The site on this PIN domain-containing protein poses a mixed chemical problem: lysines sit among aromatic side chains, and loop glycines leave backbone exposed. A nanobody has to accommodate charge, hydrophobic surface and main-chain hydrogen bonding together. Every structure and binding effect here is a computed estimate, plausible but never measured.

Target: MDNRVFLDTNYFIDAIHRKPEKNILEALIGYAAYVSPISVPIYCYLFKIEVPNDNLSIQIEKFRFVDLTREILEKAVSGPTKDLEDNIQLHSAAEAECDYFLTNDEELLKMKFFGKTKIASKLSDNYS

Starting nanobody: EVQLVESGGGLVQAGGSLRLSCVASGIFSSDNQVAWYRQPPGNERDWVATIFGDETAIADSVKGRFTVSRDNAKNTLYLQMNSLEPEDTATYYCWDSKNGIWGQGTLVTVSS

Folding the sequences together gives this model.
Amino acid sequence: MDNRVFLDTNYFIDAIHRKPEKNILEALIGYAAYVSPISVPIYCYLFKIEVPNDNLSIQIEKFRFVDLTREILEKAVSGPTKDLEDNIQLHSAAEAECDYFLTNDEELLKMKFFGKTKIASKLSDNYS
Amino acid sequence: EVQLVESGGGLVQAGGSLRLSCVASGIFSSDNQVAWYRQPPGNERDWVATIFGDETAIADSVKGRFTVSRDNAKNTLYLQMNSLEPEDTATYYCWDSKNGIWGQGTLVTVSS
Repeated sequence: MDNRVFLDTNYFIDAIHRKPEKNILEALIGYAAYVSPISVPIYCYLFKIEVPNDNLSIQIEKFRFVDLTREILEKAVSGPTKDLEDNIQLHSAAEAECDYFLTNDEELLKMKFFGKTKIASKLSDNYS
Repeated sequence: EVQLVESGGGLVQAGGSLRLSCVASGIFSSDNQVAWYRQPPGNERDWVATIFGDETAIADSVKGRFTVSRDNAKNTLYLQMNSLEPEDTATYYCWDSKNGIWGQGTLVTVSS
């Protein structure tokens, strides 16, 4: 049974660009990996990635994207954190019914859950 | 229109107990993803507990002292707080992630 995993922007960037040696994509084998569409322009802005770009197109194909709807934005403006980008991503993960939300953000990790989505820094079967 | 109303806060001595309630008004799904947050004076809101279906999660800082439960017939979420400490002093909020709404908060003051 496929588990659904949402990657925050930094985790997405680490997977496709910044830290390929961490084998993030390998750890996602067997999962359906989700991202927000906002992660792509943020990546391109931060790393000055110009389009058209064949490598970016290839990397995007590895992920499923959660449409950024007005409903998600309206919920994100209400909370639960003070960071709108984090809220967009949390609500996107919930909308896609993700089992996990991957992040290295310590404040998000302290929440442990958003709805039924578990907030974690890595995929692990060590919870037992 | 869905609204969340917290109640049960007040002044209590250290070591005491309180039970907070969060009542939903209007049409409210029994599968709503509802959580308790708290905001200590002068600080940010911190997550306390979540309930979804039969699953619960409790923040490490209150594990073993607080429990969360739900009465679906009354559209009510409960937070049972035992062995209260002065550090538990905060305004406690109910949050519904499905609808993106907060309750008004209920103040808990724990005196030493």

Numbering is sequential along each chain, not an antibody scheme. Substitutions are always in the binder, and each round is compared with the parent sequence, the best design so far.

## Round 1: G100Q

Gly100 in CDR3 makes a backbone hydrogen bond to the target's Ser78. G100Q is predicted to be unfavorable, and the variant finds no reliable binding pose. There may be too little room for glutamine.

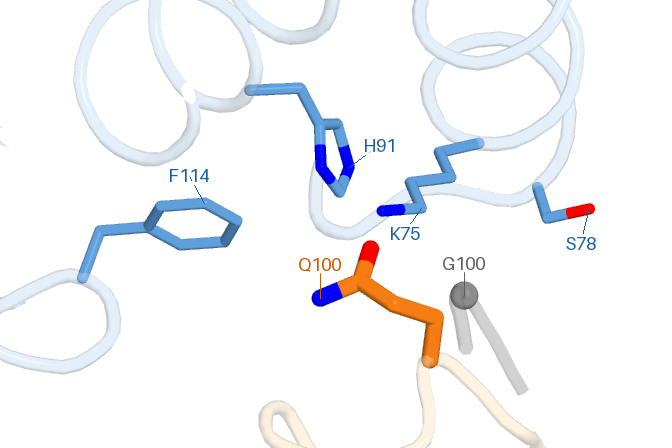
G100Q beside target Lys75, Ser78 and His91, with the old side chain gray, the new one orange and target residues blue. In every panel, a dashed line is a polar contact in that particular model; the text counts only contacts that most of the models share.

## Round 2: F52V and G100I

Phe52 in CDR2 rests against the target's Lys116, while Gly100 bonds to its Ser78. With F52V and G100I, predicted binding falls below the parent's. No convincing complex emerges, and the blame cannot be divided between the lost ring and the added bulk.

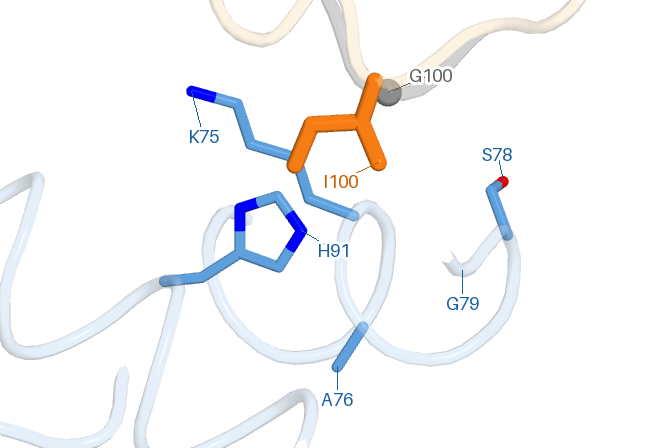
G100I laid onto the earlier pose, near target Lys75, Ser78 and His91.

## Round 3: S97R

Ser97 in CDR3 lies against the target's Phe114. The S97R change is predicted to hurt binding. The pose becomes uncertain, perhaps because a long, positive side chain suits neither the space nor this lysine-rich surface.

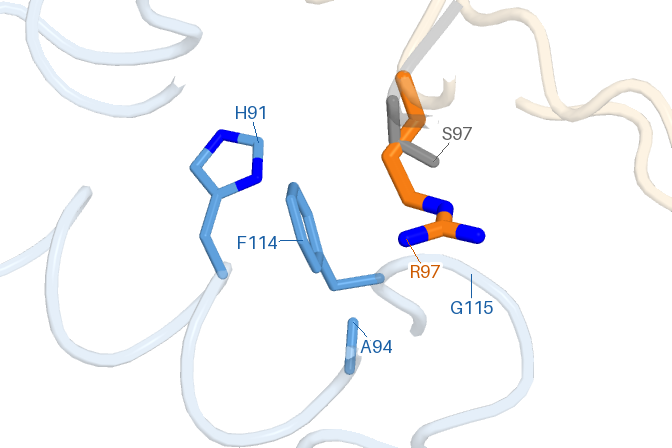
S97R with target His91, Phe114 and Gly115.

## Round 4: F52E

F52E replaces the ring that touches the target's Lys116. In sum, it is a predicted setback, with no dependable pose. A nearby lysine does not guarantee a salt bridge, and glutamate probably gives up useful packing.

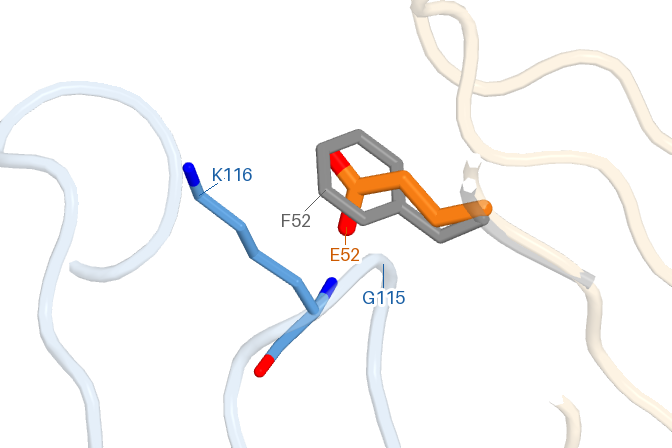
F52E laid onto the earlier pose, beside target Gly115 and Lys116.

## Round 5: F28I

Phe28 in CDR1 has no consistent contact with the target. F28I comes out favorable in the prediction and is carried forward. Isoleucine makes no lasting contact either, so the contacts do not explain the gain.

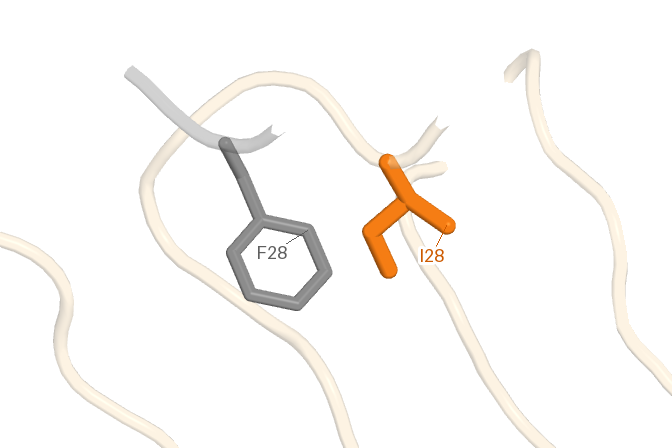
F28I, with the old binder laid onto the new pose and no target residue close enough to draw.

## Round 6: G100A

In this parent, Gly100 only grazes the target's Lys75, Ser78 and His91. G100A raises predicted binding and is kept. Alanine settles against Lys75, suggesting that a methyl fills a gap too small for glutamine.

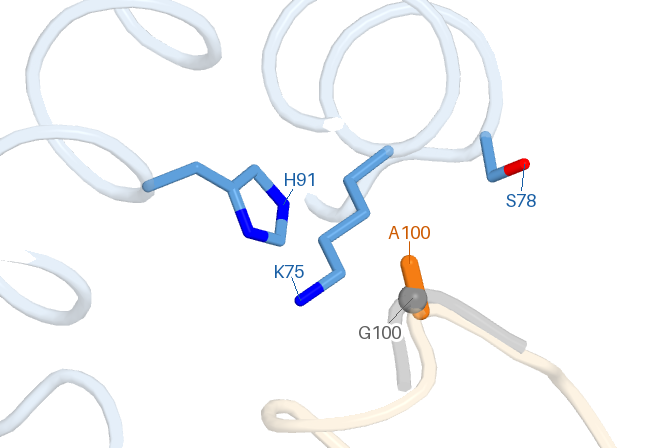
G100A with target Lys75, Ser78 and His91.

## Round 7: N32S

Asn32 in CDR1 makes no persistent target contact. The N32S change is predicted to be neutral, so the parent stands. Serine also stays clear, which probably explains the indifference, although the binder's Lys63 now approaches the like-charged target Lys112.

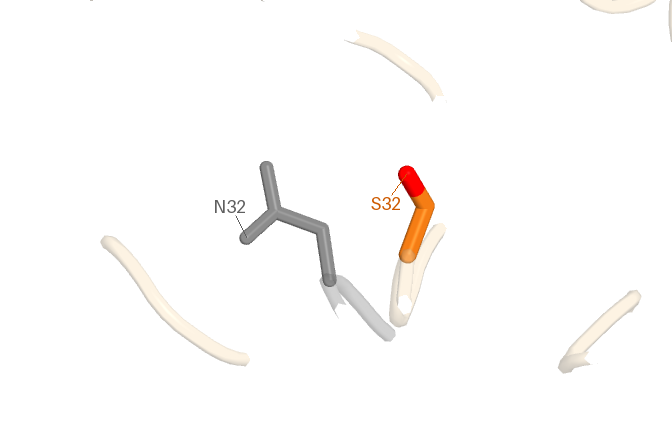
N32S, with no target residue close enough to draw.

## Round 8: W95H

Tryptophan 95 in CDR3 covers the target's Ser78, Gly79, Pro80 and His91. W95H amounts to a large predicted setback. Histidine only brushes Pro80, so the smaller, more polar ring apparently cannot replace the broad face of the indole.

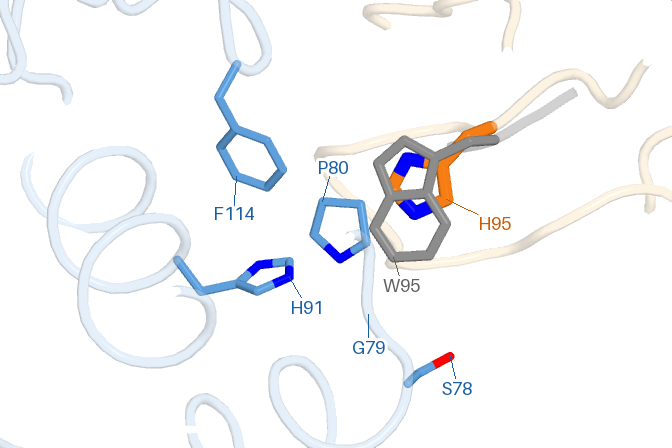
W95H with target Ser78, Gly79, Pro80 and His91.

## Round 9: Q33A

Gln33 in CDR1 leans on the target's Gly115 and Lys116. Q33A is predicted to be strongly favorable and joins the parent sequence. Ala33 contacts target Phe113, Phe114 and Gly115, forming a backbone-to-backbone hydrogen bond with the glycine. Trimming the side chain likely lets the two main chains meet.

The wider interface shifts too. The binder's Thr50 bonds to the backbone of target Met111, its Glu55 meets Phe113, and its Asp60 forms a salt bridge with Lys110. Meanwhile, binder Trp47 and Ile58 lose target Lys112, and Ala57 loses Phe113.

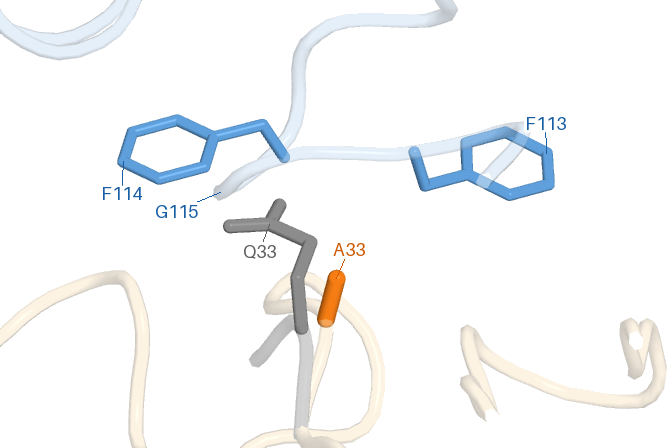
Q33A, with the old binder laid onto the new pose, beside target Phe113, Phe114 and Gly115.

## Round 10: F52R

Phe52 now touches the target's Phe113 and Lys116. F52R leaves predicted binding level with the parent and is not kept. Arginine holds on to Phe113 and bonds to the Lys116 backbone. The binder's Asp31 and Asn32 also reach that lysine, the aspartate through a salt bridge. These gains may simply offset the lost ring.

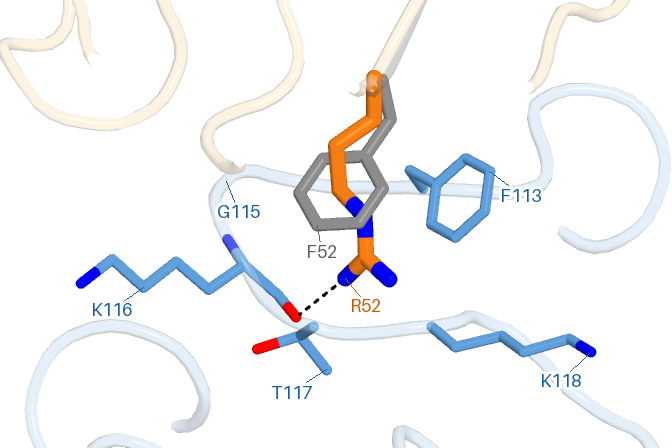
F52R with target Phe113, Gly115 and Lys116.

## Round 11: K98G

Lys98 in CDR3 makes only glancing contact with the target's Lys75. The K98G change is neutral for predicted binding and is dropped. Glycine has no regular contact, while target Gly115 trades packing with binder Ala33 for contact with Asn32 and a hydrogen bond from Ser97. The lysine side chain seems to contribute little.

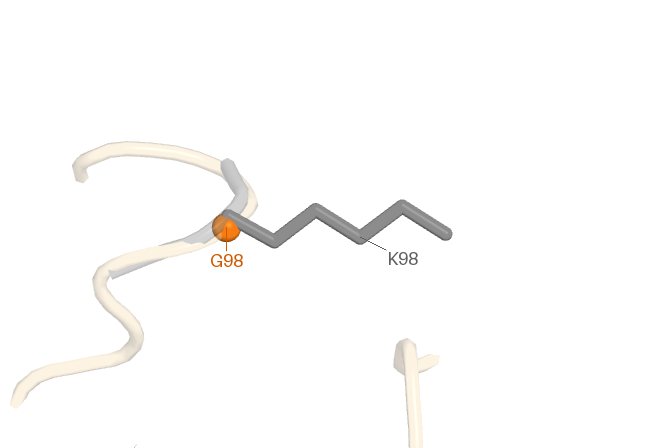
K98G, with no target residue close enough to draw.

## Round 12: S97N

Ser97 still rests on the target's Phe114. Overall, S97N is a predicted step back. Asparagine keeps that contact and adds packing and a hydrogen bond at the Gly115 backbone. Binder Trp47 regains target Lys112, and Lys98 bonds to Lys75. However, the binder's Ala33 loses Phe113, Phe114 and its bond to Gly115, which may outweigh the additions.

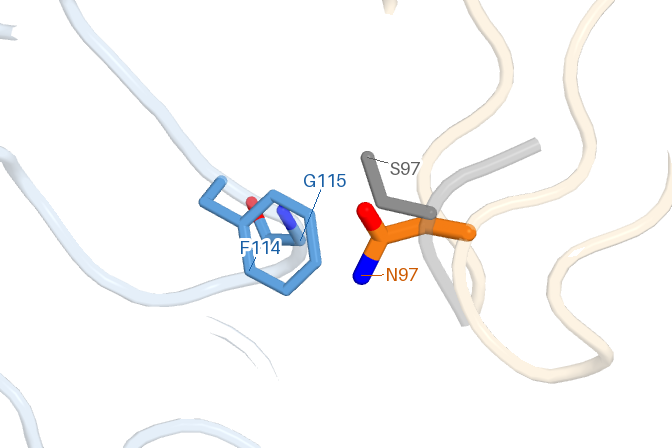
S97N with target Phe114 and Gly115.

## Round 13: A100L

Ala100 sits against the target's Lys75. A100L is predicted to be strongly unfavorable, leaving no trustworthy pose. Together with the glutamine and isoleucine variants, this suggests room for a methyl and little more.

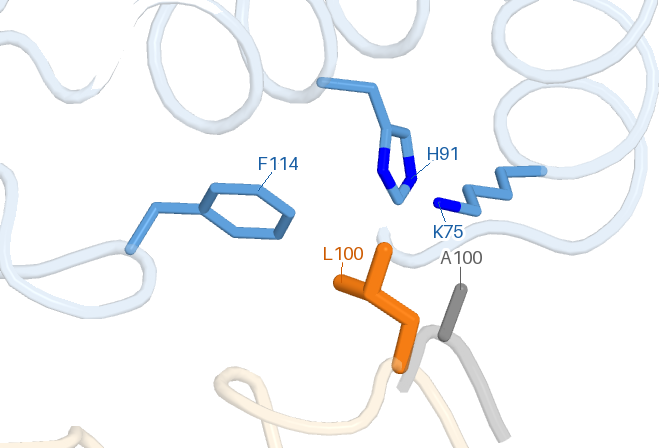
A100L with target Lys75, His91 and Phe114.

## Round 14: N32S and S97D

Asn32 just reaches the target's Gly115, and Ser97 contacts its Phe114. With N32S and S97D, predicted binding rises, and both are carried forward. Ser32 packs against Gly115, while Asp97 touches Phe114 and Gly115 and bonds to the latter's backbone.

Binder Ala57 gains target Met111, and Lys98 bonds to Lys75. Binder Thr50 loses its hydrogen bond, and Ala33 loses both phenylalanines but, unlike with S97N, keeps its bond to Gly115. That retained bond and a negative charge on a lysine-rich surface may explain the gain. Neither substitution can take sole credit, since N32S was tested alone only in an earlier parent.

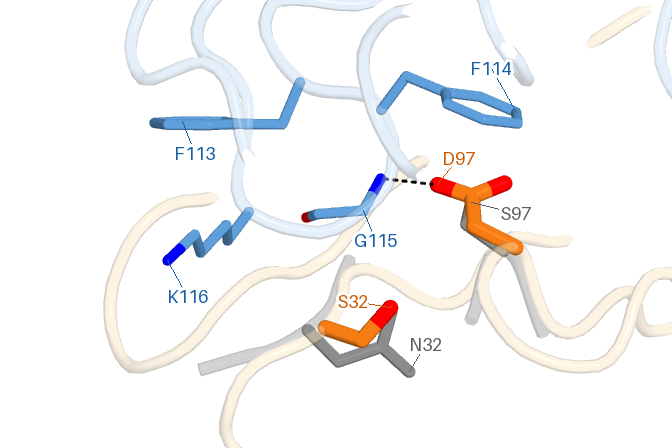
S97D and N32S with target Phe113, Phe114, Gly115 and Lys116.

## Round 15: T50M

Thr50 in CDR2 lightly touches the target's Met111 and Phe113. The T50M change is predicted to hurt binding badly. Methionine does pack against Phe113, but the binder loses Ser32's contact and Ala33's hydrogen bond with Gly115, along with Ala57's contact with Met111. The longer side chain probably props the surfaces apart.

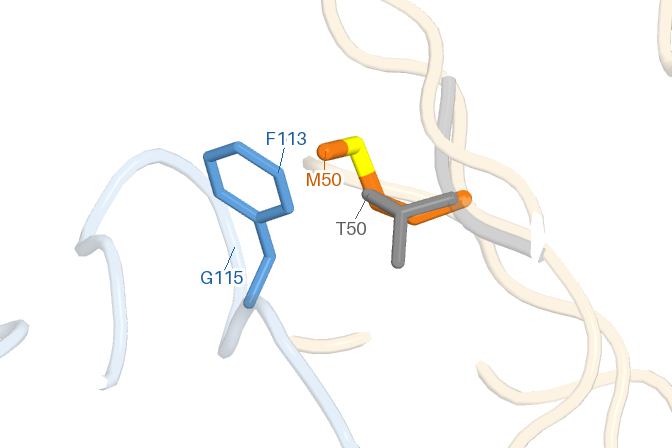
T50M, with the old binder laid onto the new pose, beside target Phe113 and Gly115.

## Round 16: S32A and A57G

Ser32 contacts the target's Gly115, and Ala57 in CDR2 contacts its Met111 and Lys112. Together, S32A and A57G are a predicted setback. Ala32 still meets Gly115, but Gly57 only skims Lys110 and Lys112. Binder Ala33 shifts its packing from Gly115 to Phe113, and Lys98 loses its bond to Lys75. Removing the methyl at 57 is a plausible cause, though it is not tested alone.

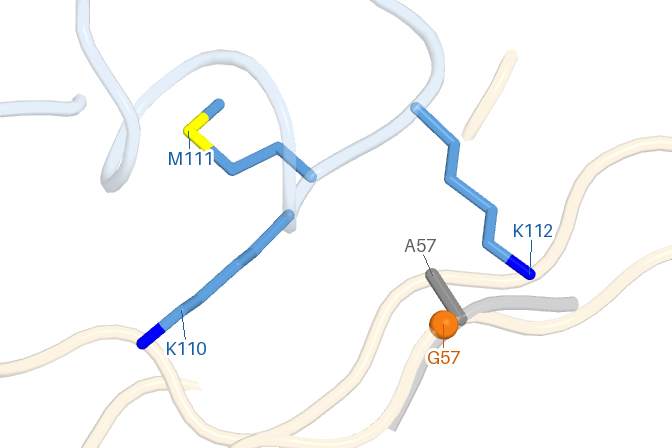
A57G with target Lys110, Met111 and Lys112.

## Round 17: F52R

In the current parent, Phe52 again lies against the target's Phe113 and Lys116. F52R has essentially no predicted effect and is not adopted. As before, arginine contacts Phe113 and bonds to the Lys116 backbone, and the binder's Asp31 reaches that lysine. It again looks like an even trade.

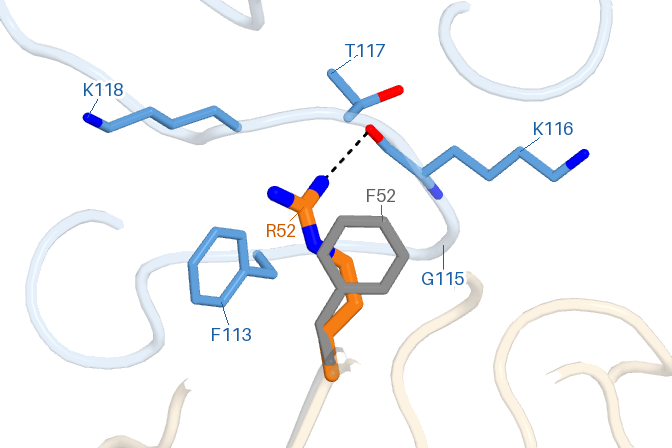
F52R with target Phe113, Gly115 and Lys116.

## What this target wants

The best design comes from round 14 and carries F28I, N32S, Q33A, S97D and G100A. Its predicted binding is far better than that of the start, with a confidently modelled interface.

Final nanobody: EVQLVESGGGLVQAGGSLRLSCVASGIISSDSAVAWYRQPPGNERDWVATIFGDETAIADSVKGRFTVSRDNAKNTLYLQMNSLEPEDTATYYCWDDKNAIWGQGTLVTVSS

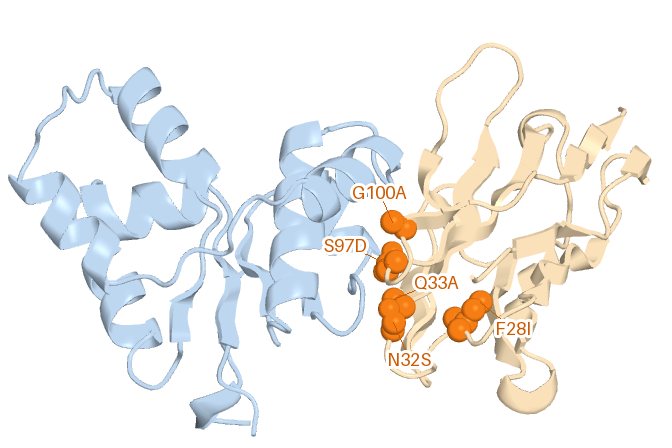
The final complex, with the target pale blue, the binder pale orange and side chains that differ from the start as orange spheres.

The predictions favor a close approach to the target's Phe113–Lys116 loop. Alanine at binder position 33 allows backbone pairing with Gly115, supported by Ser32 and Asp97 in combination. Position 52 accepts a large, flat group, either phenylalanine or arginine, against target Phe113 and Lys116.

At the target's Ser78–Pro80 stretch, they favor the broad ring of binder Trp95, with Ala100 fitted against Lys75 nearby. The binder's framework adds Tyr37 and Trp102 on Pro80, Trp47 on Lys110 and Met111, and salt bridges from Glu44 to Lys82 and Asp60 to Lys110, though none of these is tested by substitution. Ile28 is favored for reasons the contacts do not reveal.

The predictions argue against anything much larger than alanine at binder position 100, methionine at 50, histidine at 95, glutamate at 52, and arginine or asparagine at 97. Above all, they disfavor a new contact that comes at the cost of the backbone pairing with the target's Gly115.